# Nanobody substitutions against a periplasmic heavy metal sensor

A helical surface that mixes charged and hydrophobic side chains poses a double problem: a binder must cover the nonpolar patches without leaving nearby charges buried and unpaired. Here that surface belongs to a periplasmic heavy metal sensor from Bacteroidales, and the binder is a 119-residue nanobody. All structures and binding effects below are computed, and none is measured.

Target sequence: MKLQKMILSLIMAMVIAIPGYAQEKQNIDRKEWFKELRQYKHSFLAKELELTKEQEAKFFPIYDEMDDALWKVNRETRGLERKIAKADGKVSDLEYEKAAEAMFETKSKEGAIEKQYFAKLKSVLTPKQLFQLKRAERKFTDKLMKEHSKARAAKK

Starting nanobody: QVKLQESGGGLVQPGGSLRLSCASSVPLSSLWRTGWYRQAPGKQRELVAGINSFNETKYADSVKGRFTISRDDAKNTVFLQMNSLTTEDTAVYYCNARFFIGGGLLAYWGQGTQVTVSS

Co-folded model of the target and the binder:
């Protein structure tokens, strides 16, 4: 779930580079986009988990560090996925196999990262908040998918 | 395409008040954040006040305590109540909205409304 939701969010970021969606004055800065998205996610999670201000100050630095680590692990796999998508069906069996192995390895690495950060998060969140974190992240991704669908419908 | 329509600007005396409105062509709940910026002649455009879809607000230090941003989701309108105006508040005020689309971030600006504070 977390990996797929993060990958889905990052894949949505890559989609904005498709010609025909950008207007001339849409100067999409990837650094600004990540900064804004992170702020949006912070506000969403703080409300959803009912974080105190003290919890926000401690939670988000740890959470963002975990997200950054997860992003780095996914970087090569996202590159492979894009390469295969653009190859127009000209991908060898060996290339498919290597990409599949990288995806499985990425899931294993993500699990290890999340387990490591869970220990740190236990010192900041209540047990209820820890339990609700996965649901809150799913809700955030679902909200982004809704806004994407609304925006595409409004554009047409 | 999102359209933003500002209204409520004009001429006012020092110490007076104005209420700016920014009507959005889309639901405010679909926007990440909206806000007001201003630009005085010869100066850079600066943030005045912002409000996001979670009702979290942010103010420039120069307007804290005098200006209040609010939103009315039923009217798709963001308001800026400006009290205790001084000549330093004279500027063109712009409504800005940002929202996420297709994994990107789009920004839209209104046309601007002139606020002049003069004796």
């Amino acid at each position: 779930m977390k990996l797929q939701k993060m990958i889905l969010s990052l894949i949505m970021a890559m989609v904005i580079a498709i010609p025909g969606y950008a207007q001339e004055k849409q100067n999409i800065d990837r650094k600004e986009w990540f900064k804004e998205l992170r702020q949006y996610k912070h506000s969403f999670l703080a409300k959803e988990l009912e974080l105190t201000k003290e919890q926000e100050a401690k939670f988000f630095p740890i959470y963002d560090e975990m997200d950054d680590a997860l992003w780095k692990v996914n970087r090569e796999t996202r590159g492979l996925e894009r390469k295969i998508a653009k190859a127009d069906g000209k991908v060898s069996d060996l290339e498919y196999e290597k990409a599949a192995e990288a995806m499985f390895e990425t899931k294993s690495k993500e699990g290890a990262i999340e387990k490591q950060y869970f220990a740190k998060l236990k010192s900041v969140l209540t047990p209820k908040q820890l339990f609700q974190l996965k649901r809150a992240e799913r809700k955030f991704t679902d909200k982004l998918m809704k806004e994407h669908s609304k925006a595409r419908a409004a554009k047409k | 395409q999102v359209k933003l329509q500002e209204s409520g600007g004009g001429l006012v005396q020092p110490g007076g008040s104005l209420r700016l409105s920014c009507a959005s062509s889309v639901p405010l709940s679909s926007l990440w954040r909206t806000g007001w910026y201003r630009q005085a002649p010869g100066k850079q455009r600066e943030l005045v006040a912002g409000i996001n879809s979670f009702n979290e607000t942010k103010y420039a230090d120069s307007v804290k305590g005098r200006f209040t941003i609010s939103r009315d989701d039923a009217k798709n309108t963001v308001f800026l109540q400006m009290n205790s105006l001084t000549t330093e508040d004279t500027a063109v005020y712009y409504c800005n909205a940002r929202f996420f689309i297709g994994g990107g971030l789009l920004a839209y600006w209104g046309q601007g409304t002139q606020v002049t504070v003069s004796s």

Numbering runs sequentially along each chain, without an antibody scheme. In the starting model, the binder's CDR1 and CDR3 converge on target Glu36, which forms a hydrogen bond with Trp32 and salt bridges with Arg33 and Arg98. In CDR2, Phe54 lies against target Tyr40, Ser43, Phe44 and Lys47. Each candidate is made from the template, the best design so far, and compared with it.

## F100M/G104M

With F100M/G104M in CDR3, the nanobody is predicted to bind worse. In the template, Phe100 rests on target Trp33, Glu36, Leu37 and Tyr40, and the Gly104 backbone hydrogen-bonds to that same tryptophan. The candidate has no reliable pose. Flexible methionine may be a poor replacement for a flat ring, but the two effects cannot be separated.

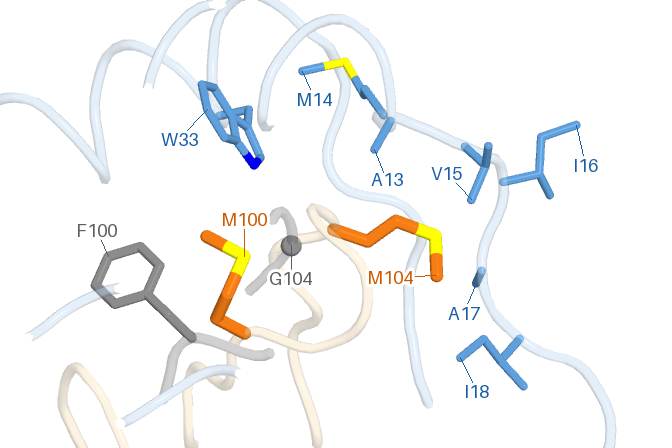
F100M/G104M near target Ile16, Ile18 and Trp33, with old side chains gray, new ones orange and target residues blue. In every panel, a dashed line is a polar contact in that particular model; the description keeps to bonds found in a majority of the models.

## R33T/L106T

R33T/L106T decreases predicted affinity sharply. Binder Arg33 in CDR1 pairs with target Glu36, while Leu106 in CDR3 leans on target Gln26. Threonine offers neither arginine's charge and reach nor leucine's nonpolar surface. Either loss could matter, and the candidate's placement is too uncertain to show which does.

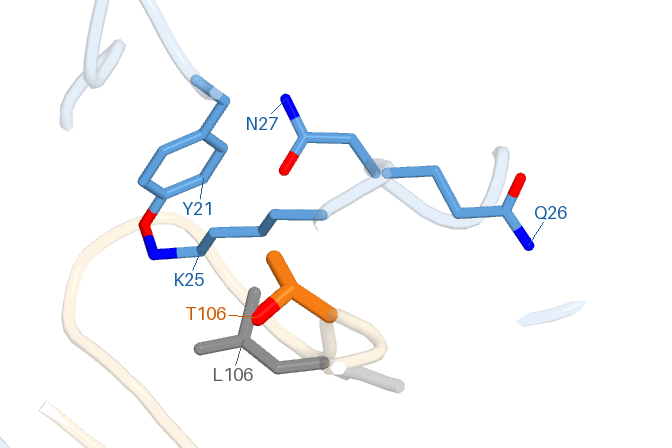
L106T with target Tyr21, Lys25, Gln26 and Asn27.

## F100L/G103M

The F100L/G103M candidate is predicted to bind worse, and its pose is unresolved. Leucine keeps binder position 100 hydrophobic but removes the ring beside target Trp33 and Tyr40. Methionine adds bulk where Gly103 only grazes target Ala13, Ile16 and Trp33. A second aliphatic replacement of Phe100 hints that the ring matters, though again another substitution accompanies it.

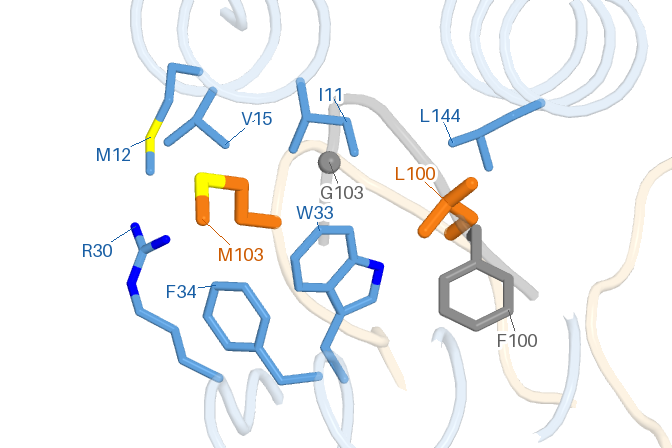
F100L/G103M with target Met12, Val15, Trp33, Phe34 and Leu144.

## G104I/A107G

Predicted affinity increases with G104I/A107G, and the nanobody shifts on the target. Binder Ala107 has no steady contact, whereas Gly107 forms a backbone-to-backbone hydrogen bond with target Gln26. Binder Asn96 and Arg98 also gain hydrogen bonds to Gln26, and Arg98 now lies against target Ile28.

Ile104 gives up glycine's backbone bond to target Trp33 and only brushes that residue, while Phe100 loses its packing there. Glycine's flexibility may let CDR3 settle against the target's Gln26 loop, but neither substitution is tested alone. Both enter the template.

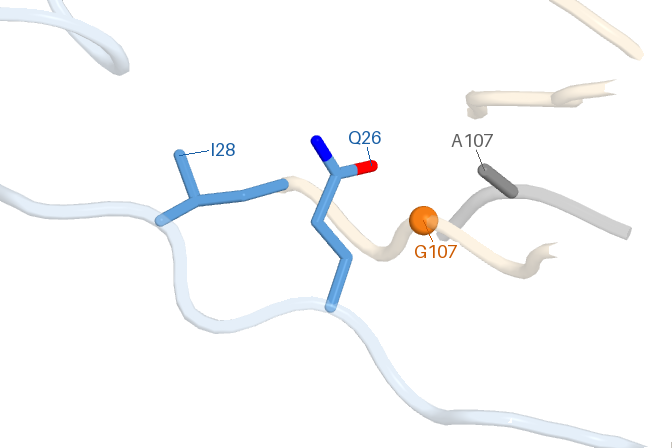
A107G beside target Gln26 and Ile28.

## W32R/R98K

W32R/R98K is predicted to bind far worse. Binder Trp32 hydrogen-bonds to target Glu36 and covers Gln39, Tyr40 and Ser43. Binder Arg98 forms salt bridges with target Glu32 and Glu36, besides contacting Gln26 and Ile28.

No dependable pose emerges, although both new residues are cations near acidic partners. Charge alone seems insufficient: arginine lacks the broad indole face, and lysine cannot spread hydrogen bonds as a guanidinium group does.

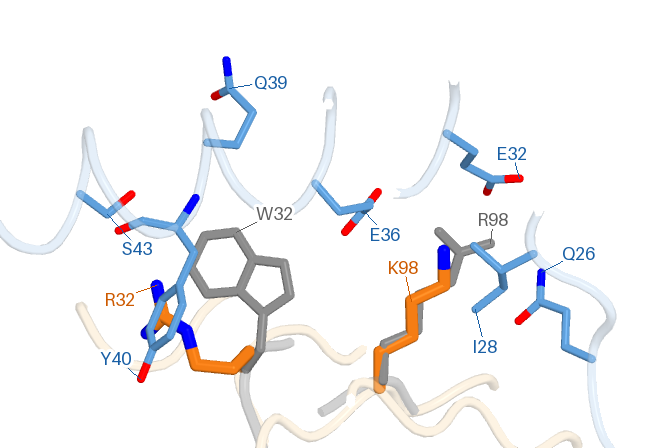
W32R/R98K laid onto the template's pose, with target Gln26, Glu32, Glu36 and Tyr40.

## L105P/G107A

Introducing L105P/G107A causes a large decrease in predicted affinity, with no settled pose. Binder Leu105 fits against target Ile28, Trp33 and Glu36, and proline would shrink that surface while constraining the backbone. Restoring alanine at binder position 107 could also disturb the backbone bond to target Gln26. Both plausibly restrict how CDR3 can bend.

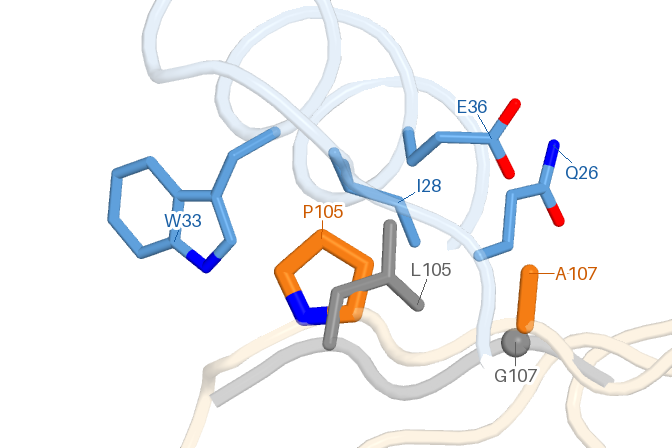
L105P/G107A superposed on the template's pose, with target Gln26, Ile28, Trp33 and Glu36.

## F100Q/I101P

For F100Q/I101P, the prediction is much worse binding. Glutamine puts a polar amide where binder Phe100 meets target Glu36, Leu37 and Tyr40. Proline replaces Ile101, which touches target Ala151, and removes a backbone NH. The new contacts are uncertain, but lost hydrophobic cover and a distorted loop are both reasonable explanations.

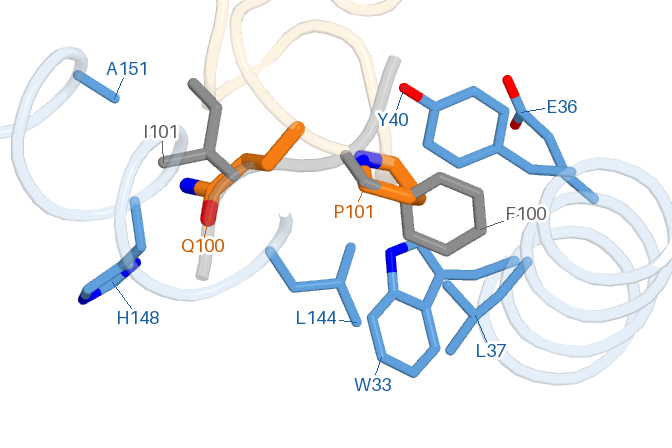
F100Q/I101P with target Trp33, Leu37, Tyr40 and Ala151.

## F100W/G103L

The F100W/G103L candidate is predicted to bind better. Binder Trp100 keeps phenylalanine's contacts with target Glu36, Leu37 and Tyr40 and also reaches Trp33. Gly103 offers only a backbone hydrogen bond to target Trp33. Leu103 retains it, adds another to target His148, and nestles among Leu10, Trp33, Leu144, Met145 and His148.

Binder Ile104 now meets His148 too, while binder Tyr108 and Gln111 lose contact with target Lys25 and Gly20, respectively. Fuller burial of the hydrophobic surface around target Trp33 probably outweighs those losses. The pair shares the credit and is carried forward.

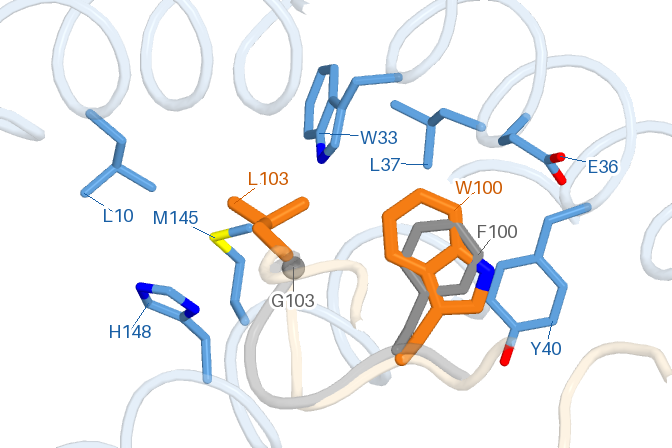
F100W/G103L with the old binder laid onto the new pose, showing target Leu10, Trp33, Tyr40, Met145 and His148.

## G102W

G102W decreases predicted affinity. Binder Gly102 only skims target Leu144, Glu147 and His148. Tryptophan packs against Met145 and His148, and binder Trp100 gains contact with Leu144. However, target His148 loses both its hydrogen bond to the Leu103 backbone and its contact with Ile104. The added ring appears to displace more useful interactions than it supplies.

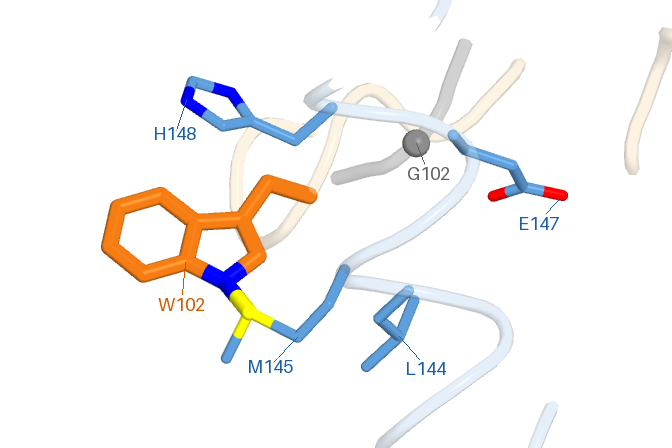
G102W with target Leu144, Met145, Glu147 and His148.

## W32Y/E56D

With W32Y/E56D, the nanobody is predicted to bind worse. Binder Tyr32 keeps the hydrogen bond to target Glu36 and the packing on Tyr40, and bonds to the backbone of both, but no longer covers Gln39 or Ser43.

In CDR2, binder Glu56 sits near a like charge, the target's own Glu56. Aspartate avoids that encounter, keeps the hydrogen bond to target Ser43 and gains a salt bridge with target Lys53. These apparent gains do not explain the result, though the smaller ring at position 32 might.

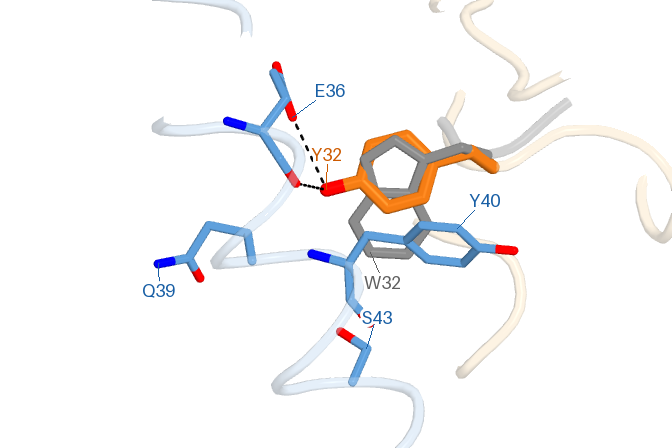
W32Y against target Glu36, Gln39, Tyr40 and Ser43.

## G102P

Predicted affinity decreases steeply with G102P, and the candidate cannot be placed reliably. Since binder Gly102 hardly contacts target Leu144, Glu147 or His148, lost packing is an unlikely cause. More probably, the loop needs backbone angles here that glycine allows and proline's ring forbids.

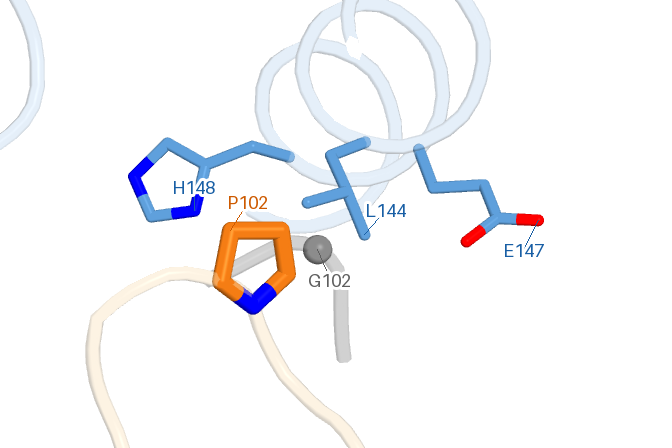
G102P overlaid on the template's pose, near target Leu144, Glu147 and His148.

## L103S

L103S is predicted to bind far worse, leaving no well-defined pose. Serine could in principle keep the backbone hydrogen bonds to target Trp33 and His148, but it cannot fill the space that binder Leu103 occupies among target Leu10, Trp33, Leu144 and Met145. This single substitution isolates the leucine side chain and suggests that it serves as a hydrophobic anchor.

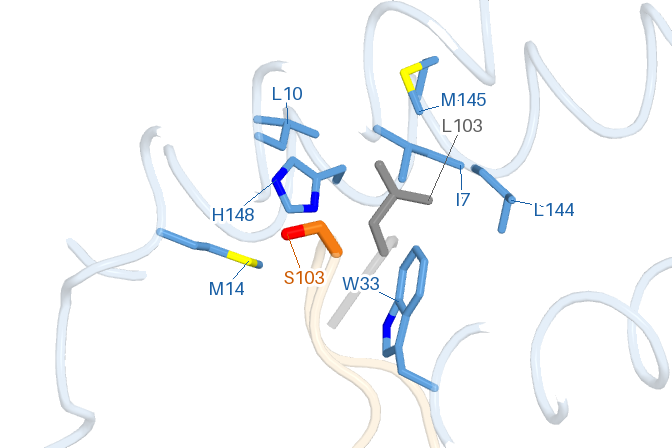
L103S laid onto the template's pose, with target Leu10, Trp33, Leu144, Met145 and His148.

## F99R

F99R increases predicted affinity. In this template binder Phe99 has no steady target contact, and neither does its replacement. The only other contact change is that binder Trp109 leaves target Glu24, so the contacts do not explain the gain. Arginine may tolerate solvent better or influence the loop's shape. It joins the template.

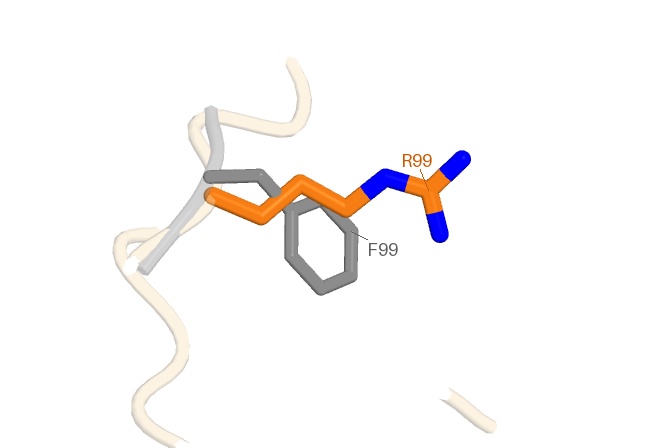
F99R, with no target residue close enough to be drawn.

## W32F/I104T

The W32F/I104T candidate is predicted to bind worse. Binder Phe32 still covers target Gln39 and Tyr40, but misses Ser43 and has no donor for Glu36. The smaller, polar Thr104 loses isoleucine's hold on target Ile18 and His148.

Neighbors loosen as well: binder Phe54 leaves target Tyr40, and Leu103 loses its contact with target Ile7 and its backbone bond to His148. Either substitution could account for the decline.

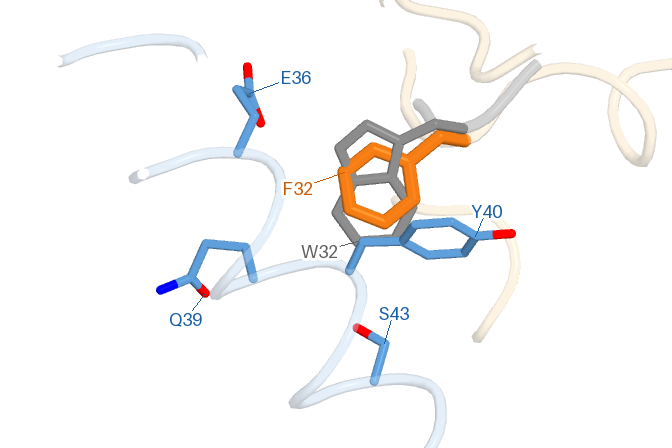
W32F with target Glu36, Gln39, Tyr40 and Ser43.

## G102L

With G102L, predicted affinity decreases. Unlike the lightly touching glycine, binder Leu102 presses against target Met145 and His148. As with tryptophan, His148 then loses the Leu103 backbone bond and the Ile104 contact. Two differently shaped side chains causing the same losses suggest that bulk here interferes with the seating of CDR3.

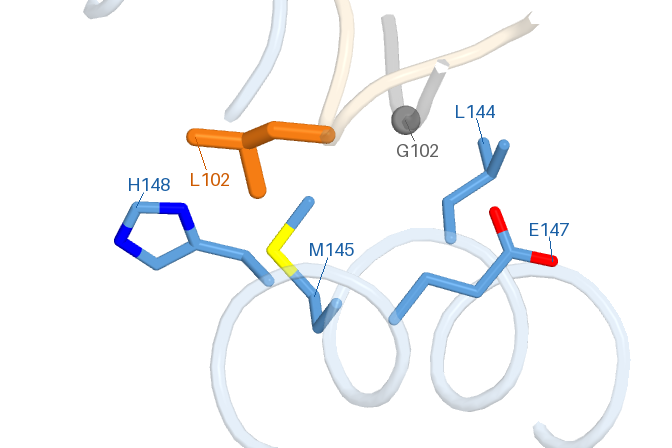
G102L beside target Leu144, Met145, Glu147 and His148.

## The final design

The best design carries F99R/F100W/G103L/G104I/A107G, all in CDR3. It is predicted to bind far better than the starting nanobody, and its modelled interface is confident.

Final sequence: QVKLQESGGGLVQPGGSLRLSCASSVPLSSLWRTGWYRQAPGKQRELVAGINSFNETKYADSVKGRFTISRDDAKNTVFLQMNSLTTEDTAVYYCNARRWIGLILLGYWGQGTQVTVSS

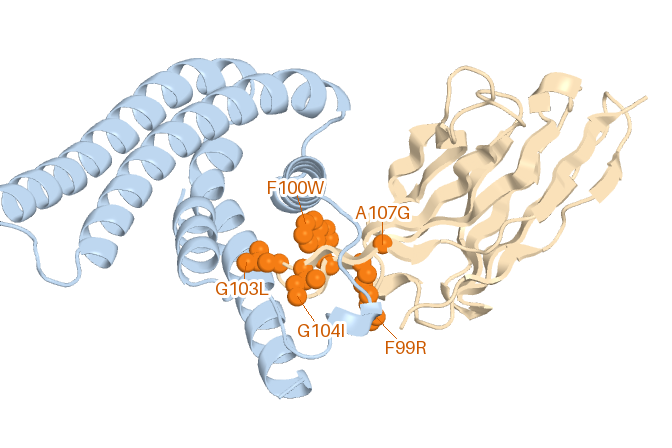
The final complex, with the target pale blue, the binder pale orange and side chains that differ from the start as orange spheres.

## What this target wants from a binder

The predictions favor hydrophobic CDR3 side chains around target Trp33. The clearest case is binder Leu103, which links that residue to Leu144, Met145 and His148. Support for the others comes from paired substitutions: a large aromatic at 100 against target Leu37 and Tyr40, isoleucine at 104 against Ile18 and His148, and leucine at 105 against Ile28.

At the acidic patch, the favored arrangement keeps binder Arg33 on target Glu36 and Arg98 on Glu32 and Glu36. Binder Trp32 supplies both a broad ring and a hydrogen-bond donor, and Phe54, never varied, covers the adjoining helix surface. Arginine is preferred to phenylalanine at binder position 99, for reasons the contacts leave open.

The models also favor glycine at binder position 102 and, less certainly, at 107, although the final interface lacks the latter's bond to target Gln26. They argue against bulk at 102, a small polar residue at 103, and proline at the CDR3 positions tried. New contacts are best judged together with those they displace, especially around target His148.